The target was a bacterial tRNA (guanine-N(1)-)-methyltransferase C-terminal domain-containing protein.

Target sequence: MYLYIGLVHYPVYNKNSKIIASAITTVDLHDLSRLARTYNARKFFVITPLEDQQLLVEKVIRHWTKGYGARYNPNRKEAIELVAVSPSLEQTIEKITEFEGKTPLIIATDASKENGRYISYEKARSIVFNDDVVILIFGTAWGLDKTVLNQADYVLDPVSGRMGYNHLSVRAAAAIILDRLAGARL

Starting nanobody, numbered sequentially along the chain: QVQLQESGGGLVQAGGSLRLSCAASGRPVRFLINGWFRKAPGKEREFVAAIRWLVGTTYYADSVKGRFAFSRDNAKNTVYLQMNSLKPEDTAVYYCVATLKLSDEYPSESVYQYWGQGTQVTVSS

This is the structural model for those sequences.
């Protein structure tokens, strides 16, 4: 399994359908890095062009891998060690290509079912357990830009309940999706 | 590791149109930053256009803006440059270029890691 996780802060939509670079939240770093460790992802990329946000992420990594946080909570250190900062989706894909020797398949996530080539969770799970290199990308704010969704190899069906509510936070959506794709079951 | 091969150059009358092709190998074109440069006789090589496919951002030299446009075919892993309203001063050897690096200076030749061999475009008056 050659699974990577990307949290995309640019390009994403705000509530007014304008393309923005969203701000990093430290709770996302901690929760998604723990999910990445739990499901044996190889790296968790935080993707933002904003240098001040990149520096914020690097400070969090340093604190929990080498500073006081590392001595205080070694389990959190083990998770945070998977976090990598990248300025763009293009450079993220190139970094993964350098690590693995082949270009990753992009599986995108979308809260609405409007764009891209949708696949079932069953098919996506088979891809993840293949010899393929895969990056699973999540959008922040009001979701991934439509151009990014159209460039993905596949888009996952939205996580929804029986009554049509599908407005989960990225952390909750990632937990459900990662368990469906890489969790222990059968 | 990326290889680029241009085609579609030729002779065209002023006011006409031409579509250049650039077939890429080694990386999916949607993950590249693609561009075009051109060299006219007696002039230095100059920037024509660039695109970041993944996010849809385009850059055009002022001399071609509104007349030239990018498109692509993912199945053929090929980039196209549609050139409309051609002028005699567009006569040049056109080079397809690509990079994997993010940059603020896409008009600069030093940004581009991969270069094609060039295709001749001749615009007659």
């Amino acid at each position: 399994m050659y699974l990577y996780i990307g949290l995309v802060h640019y390009p994403v939509y705000n509530k007014n359908s304008k393309i923005i670079a969203s701000a990093i939240t430290t709770v996302d770093l901690h929760d998604l890095s723990r999910l990445a460790r739990t499901y044996n992802a190889r790296k968790f990329f935080v993707i933002t062009p904003l240098e001040d946000q990149q520096l914020l992420v690097e400070k969090v990594i340093r604190h929990w891998t080498k500073g006081y946080g590392a001595r205080y909570n070694p389990n959190r250190k083990e998770a945070i060690e998977l976090v990598a900062v990248s300025p763009s989706l293009e450079q993220t894909i190139e970094k993964i290509t350098e690590f693995e020797g082949k270009t990753p398949l992009i599986i995108a996530t979308d809260a609405s079912k409007e764009n891209g080539r949708y696949i079932s969770y069953e098919k996506a799970r088979s891809i993840v357990f293949n010899d393929d290199v895969v990056i699973l990308i999540f959008g922040t704010a009001w979701g991934l830009d439509k151009t990014v969704l159209n460039q993905a190899d596949y888009v996952l069906d939205p996580v929804s309940g029986r009554m049509g509510y599908n407005h989960l936070s990225v952390r909750a959506a990632a937990a459900i999706i990662l368990d469906r794709l890489a969790g222990a079951r059968l | 590791q990326v290889q680029l091969q241009e085609s579609g150059g030729g002779l065209v009358q002023a006011g006409g149109s031409l579509r250049l092709s650039c077939a890429a190998s080694g990386r999916p074109v949607r993950f590249l930053i693609n561009g075009w440069f051109r060299k006219a006789p007696g002039k230095e090589r100059e920037f024509v256009a660039a695109i970041r496919w993944l996010v849809g951002t385009t850059y055009y030299a002022d001399s071609v803006k509104g007349r030239f446009a990018f498109s692509r075919d993912n199945a053929k892993n090929t980039v196209y440059l549609q050139m409309n309203s051609l002028k005699p001063e567009d006569t040049a050897v056109y080079y397809c270029v690509a990079t994997l690096k993010l940059s603020d200076e896409y008009p600069s030749e030093s940004v581009y890691q991969y270069w094609g061999q060039g295709t001749q475009v001749t615009v007659s008056s």

All structures and binding effects here were predicted from modelled complexes, and none was measured.

## Variant 1: R27Q, F31W, L54Q, V55A

In the binder's CDR1, R27 formed a salt bridge with target E94, and F31 lay against target I93 and I106. In CDR2, L54 contacted the target's L89, E90 and Q151, and V55 its P11. For this variant, predicted affinity declined sharply. No reliable binding mode emerged, and the four mutations could not be judged separately.

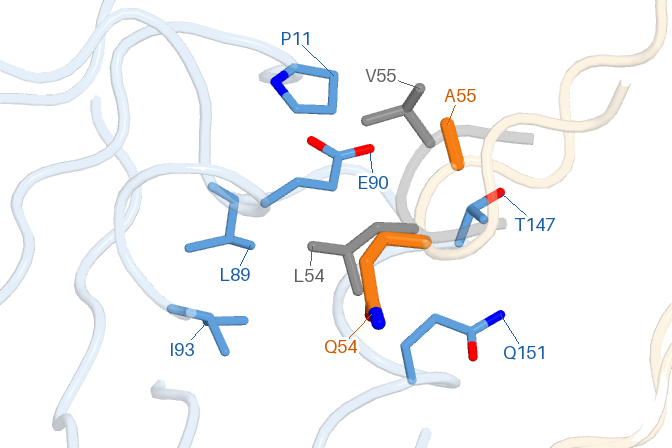
L54Q and V55A overlaid on the parent pose near target P11, L89 and E90, with old side chains gray, new ones orange and target residues blue. Only one of the repeated predictions is pictured each time, with dashes for its possible hydrogen bonds; a bond that most other predictions lack is treated as absent in the text.

## Variant 2: L54Q

This time only L54 changed, at its contact with target L89, E90 and Q151. Per the model, L54Q probably lowered affinity a great deal. The complex was poorly defined, suggesting that a polar amide could not replace leucine's hydrophobic contact. This mutation alone could have accounted for the previous result.

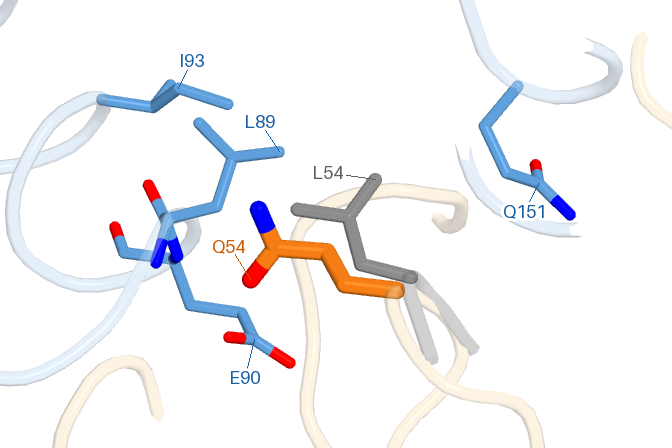
L54Q overlaid on the parent pose near target L89, E90 and Q151.

## Variant 3: R27Y, F31Y, R52H, L54G

Binder R27 and R52 formed salt bridges with target E94 and E90, respectively, while F31 and L54 supplied nonpolar contacts around target I93 and L89. Against the parent sequence, the variant lost heavily on predicted affinity. Its position was uncertain, plausibly because both arginines and the leucine side chain went at once.

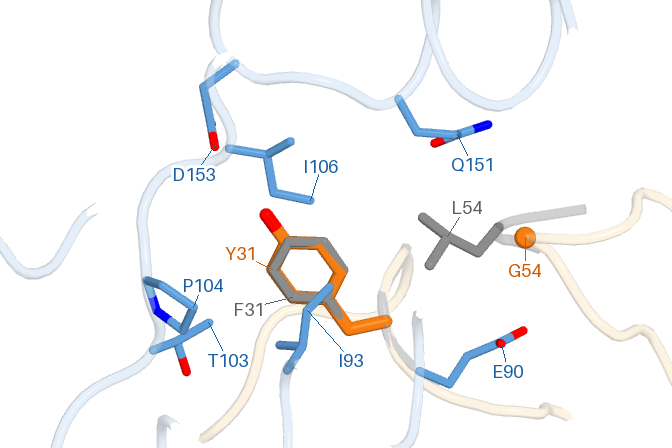
F31Y and L54G overlaid on the parent pose near target I93, I106 and Q151.

## Variant 4: R30T

R30 in CDR1 rested against target Q151, hydrogen-bonded to its backbone and paired with target D153. For R30T, computed affinity declined. There was no dependable pose to inspect, but threonine is short and neutral, so it presumably could not replace the salt bridge.

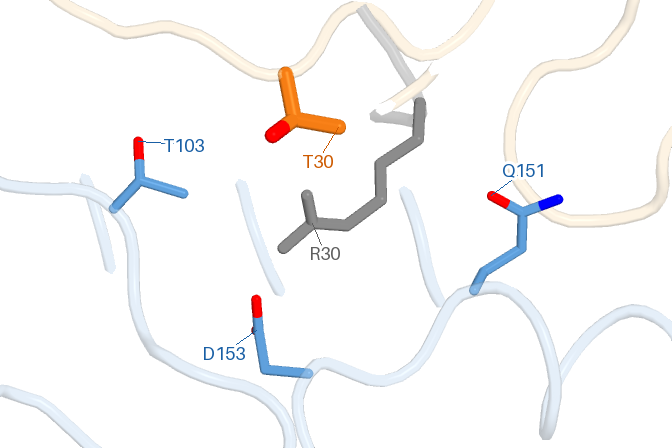
R30T overlaid on the parent pose near target Q151 and D153.

## Variant 5: F31I

The binder's F31 ring covered target I93 and I106. The model suggested that F31I lowered affinity. It left the binding mode unresolved. Isoleucine is also hydrophobic, so the ring's size or flat shape probably mattered.

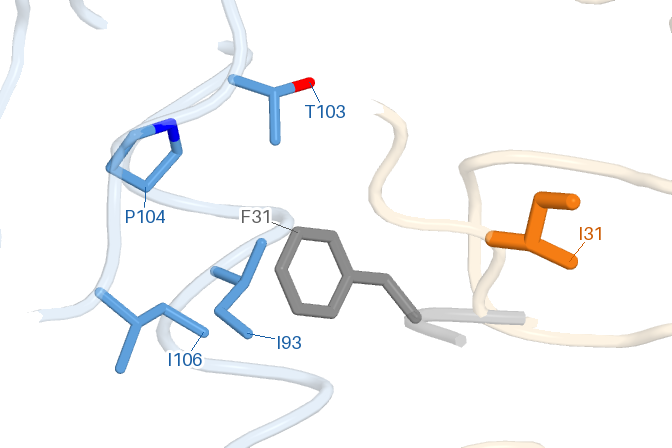
F31I near target I93 and I106.

## Variant 6: R27S, F31L, G56N, L102M

Binder R27 paired with target E94, and F31 met target I93 and I106. G56 in CDR2 grazed target T147, and L102 in CDR3 contacted target Q91. The variant fell far behind the parent sequence in predicted affinity. It had no settled placement. Losing the F31 ring again may have contributed, though that was not isolated here.

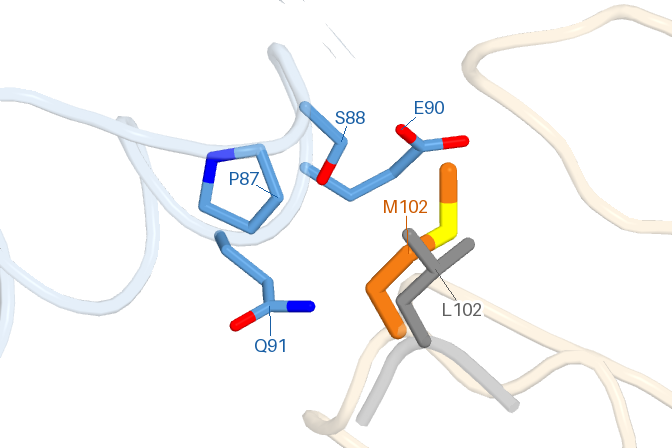
L102M overlaid on the parent pose near target E90 and Q91.

## Variant 7: W53Y, L54N, L100E, L102I

Binder W53 brushed target T147 and Q151, and L54 met target L89, E90 and Q151. In CDR3, L100 and L102 lay against target E94 and Q91, respectively. Predicted affinity dropped steeply. The pose was unreliable, but another amide at 54 and a new negative charge near target E94 were both plausible causes.

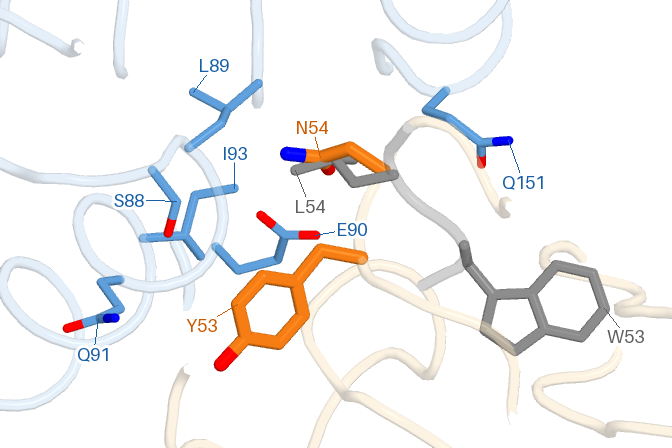
L54N and W53Y overlaid on the parent pose near target L89, E90 and Q151.

## Variant 8: F31S, R52H, L54I, L102M

Binder F31 and L54 met the target around I93 and L89, R52 paired with target E90, and L102 touched target Q91. Per the model, these mutations probably weakened binding greatly. No convincing complex formed. With the ring and an arginine both gone, this said little about the conservative L54I.

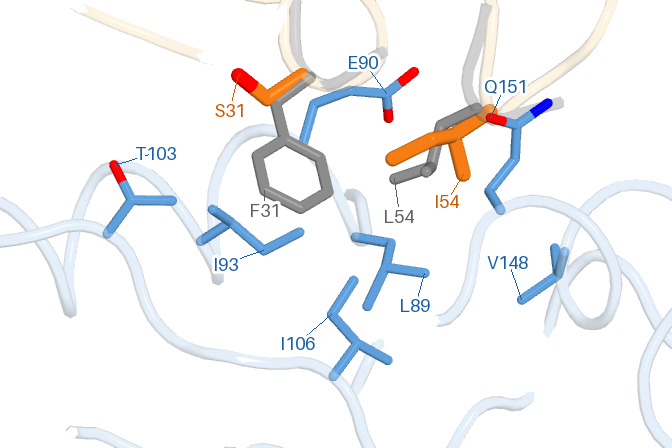
L54I and F31S overlaid on the parent pose near target L89, I93 and I106.

## Variant 9: R30L, R52S, W53N, V55M

Binder R30 and R52 paired with target D153 and E90, W53 skimmed target T147 and Q151, and V55 contacted target P11. Against the parent sequence, the variant lost by a wide margin in predicted affinity. Its orientation was uncertain, and removing two salt bridges seemed the simplest explanation.

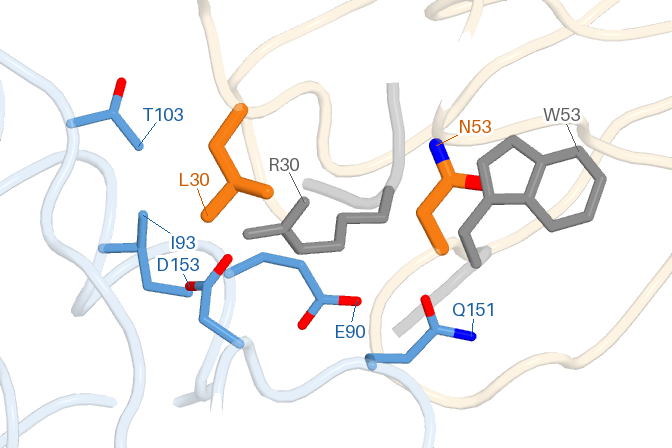
R30L and W53N overlaid on the parent pose near target Q151 and D153.

## Variant 10: L100W

L100 in CDR3 leaned on the helical target residue E94. For L100W, predicted affinity improved. The tryptophan kept that contact and also reached target Q91, about one helical turn away. Its broad ring probably covered more of the aliphatic parts of these polar side chains. This variant became the parent sequence.

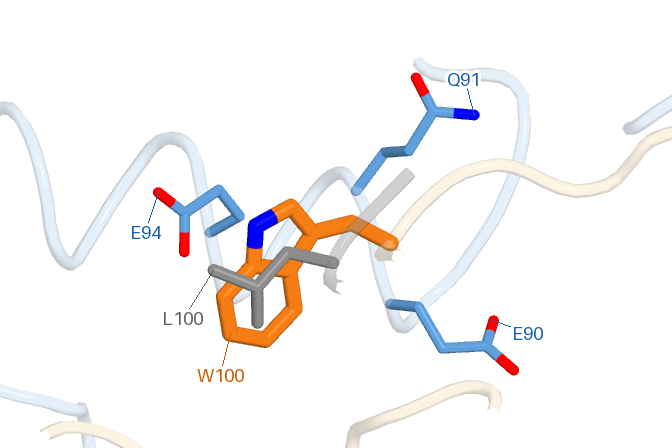
L100W near target Q91 and E94.

## Variant 11: R27Y, I33T, L54P, G56Y

Binder R27 now touched target T97 as well as pairing with E94, and L54 still met target L89, E90 and Q151. Binder I33 and G56 only grazed target E90 and T147, respectively. The model indicated much lower affinity. It could not place the binder reliably. Proline may have distorted CDR2, although any of the four mutations could have contributed.

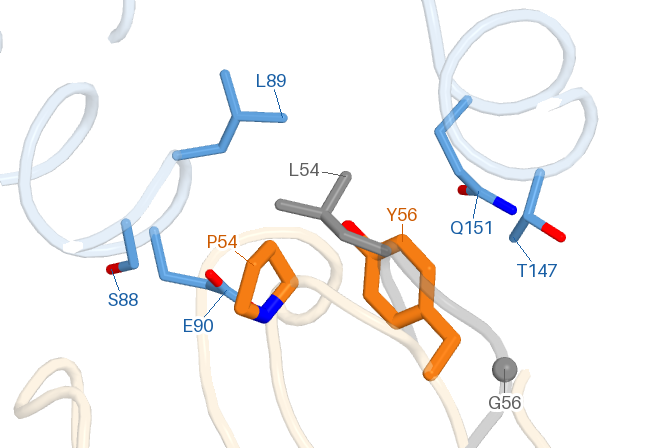
L54P and G56Y overlaid on the parent pose near target L89, T147 and Q151.

## Variant 12: L54Y

Binder L54 sat against target L89, E90 and Q151. L54Y roughly tied with the parent sequence on predicted affinity. The pose was different, with the tyrosine against target I93, I106 and Q151 and its backbone hydrogen-bonded to Q151. The ring apparently traded one hydrophobic contact for another, and the mutation was not kept.

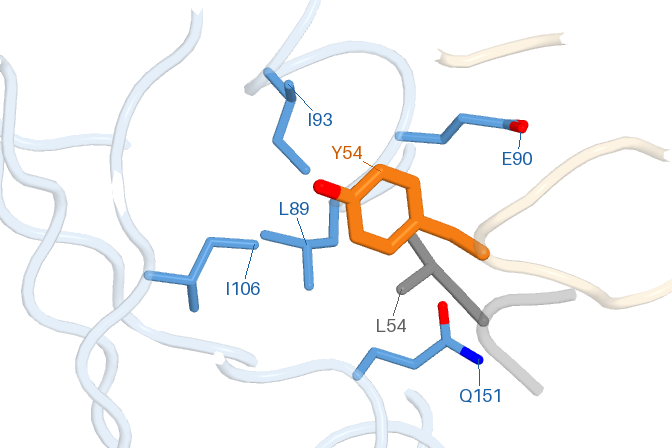
L54Y near target I93, I106 and Q151.

## Variant 13: R52L

R52 in CDR2 lay along target E90 and formed a salt bridge with it. For R52L, computed affinity fell sharply. The binding mode was no longer well defined. Leucine offers nonpolar surface but no charge, which suggested that the ion pair was an important anchor.

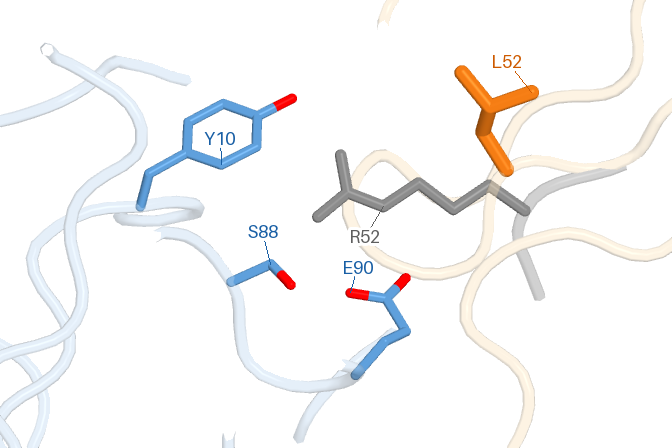
R52L overlaid on the parent pose near target E90.

## Variant 14: K101N

K101 in CDR3 made only a glancing contact with target Q91. Per the model, K101N probably reduced affinity severely. No trustworthy pose remained, and so slight a contact did not explain the loss. The lysine may have supported the loop's shape or complemented the acidic helix nearby.

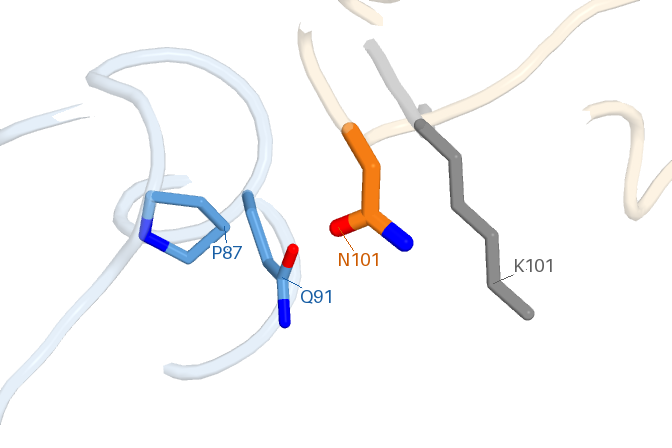
K101N near target P87 and Q91.

## Variant 15: P28I

P28 in CDR1 rested on T103 in a target loop. Against the parent sequence, P28I won decisively on predicted affinity. The isoleucine only brushed target T97, G101, K102 and T103, but the pose shifted.

Binder R27 gave up its E94 salt bridge and T97 contact, and hydrogen-bonded to the backbone of target G101. Binder R30 lost its bond to the target's Q151 backbone, settled against T103 and hydrogen-bonded to it through its own backbone. Removing proline's constraint probably let CDR1 fit the target loop better. P28I joined L100W in the parent sequence.

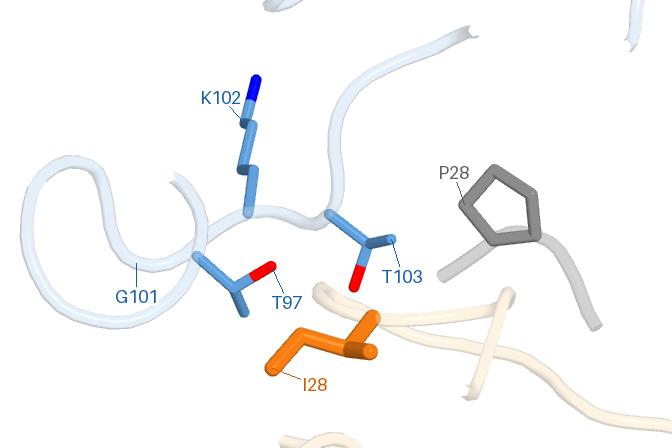
P28I near target T97, G101, K102 and T103, with the old binder overlaid on the new pose.

## Variant 16: L54V, G56Y, L102Y, Y106T

Binder L54 now contacted target L89, E90 and I106, while G56 grazed target T147. Binder L102 met target E90, Q91 and E94, with a backbone hydrogen bond to E94. Binder Y106 had no persistent contact. For this variant, predicted affinity improved.

V54 kept target L89 and E90 but let go of I106, and Y56 gained a contact with target Q151. Y102 retained target E90, Q91 and the hydrogen bond, while T106 still made no lasting contact. The added tyrosine surface may have helped, but no mutation could be credited alone. All four were carried forward.

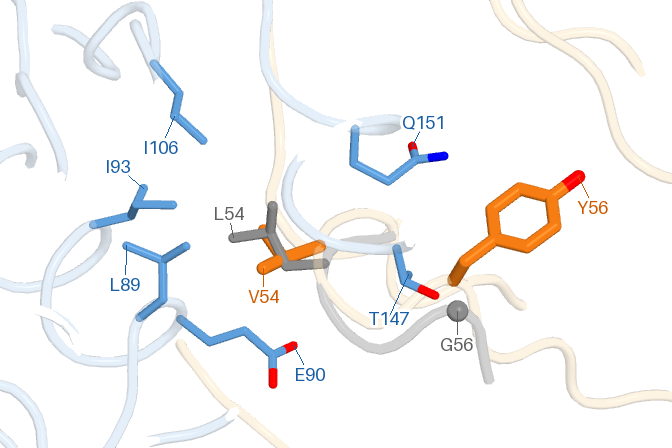
L54V and G56Y near target L89, E90 and Q151.

## Variant 17: I28L, R30G, W53M, Y56G

Binder I28 touched target G101, and R30 held target T103 and D153. Binder Y56 lay against target Q151, which W53 only brushed. The model pointed to a large loss of affinity. The placement was uncertain. Given R30T, losing the arginine was a likely contributor, though the Y56 ring went too.

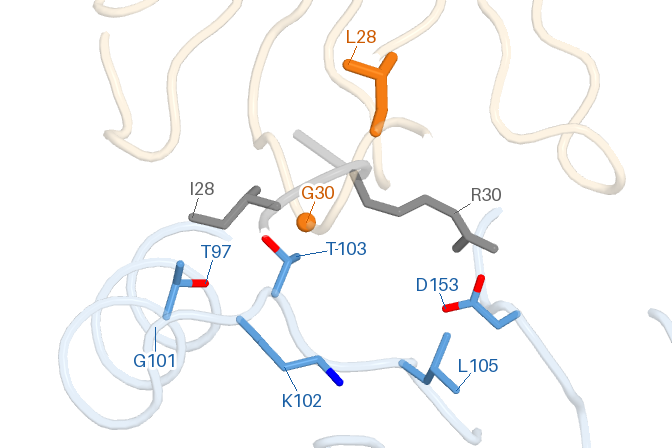
R30G and I28L overlaid on the parent pose near target G101, T103 and D153.

## Variant 18: Y102P

Y102 in CDR3 contacted target E90 and Q91 and hydrogen-bonded through its backbone to target E94. Y102P trailed the parent sequence badly in predicted affinity. No reliable complex emerged. Proline lacks a backbone NH, so it probably broke that hydrogen bond, besides removing the aromatic ring and constraining the loop.

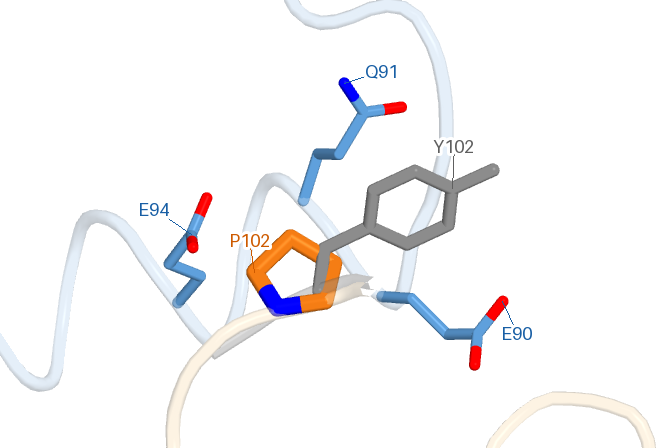
Y102P overlaid on the parent pose near target E90, Q91 and E94.

## The resulting design

Variant 16 was the best overall, carrying P28I, L54V, G56Y, L100W, L102Y and Y106T. Its interface was modelled with confidence, and its predicted affinity was far better than the starting nanobody's.

Final sequence: QVQLQESGGGLVQAGGSLRLSCAASGRIVRFLINGWFRKAPGKEREFVAAIRWVVYTTYYADSVKGRFAFSRDNAKNTVYLQMNSLKPEDTAVYYCVATWKYSDETPSESVYQYWGQGTQVTVSS

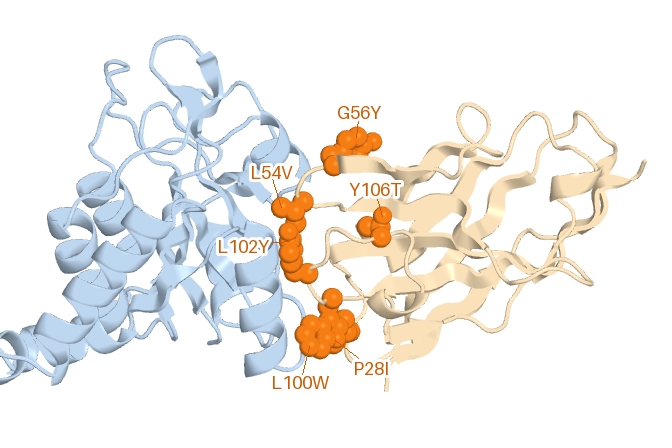
The whole final complex, with the target pale blue, the binder pale orange and side chains that differ from the start as orange spheres.

## What the target wanted

The predictions favored arginines at binder positions 30 and 52, paired with target D153 and E90. Along the target helix they favored a large aromatic at 100, with W100 finally covering E94, T97 and E98. They also favored a residue at 102 able to donate a backbone hydrogen bond to target E94.

In CDR1, isoleucine was preferred to proline at 28, probably because it let R27 and R30 hydrogen-bond to the target loop spanning E100 to T103. Position 54 suited a largely nonpolar side chain, with leucine or valine meeting target L89 and tyrosine tolerated in another pose. The binder's L32 against target E90 and I93, V55 against E90, and Y56 and framework R72 at Q151 completed the interface, though none was tested alone.

The predictions argued against neutralizing binder R30 or R52, and against glutamine at 54, isoleucine at 31 or proline at 102. They also favored keeping K101, despite its slight contact with the target.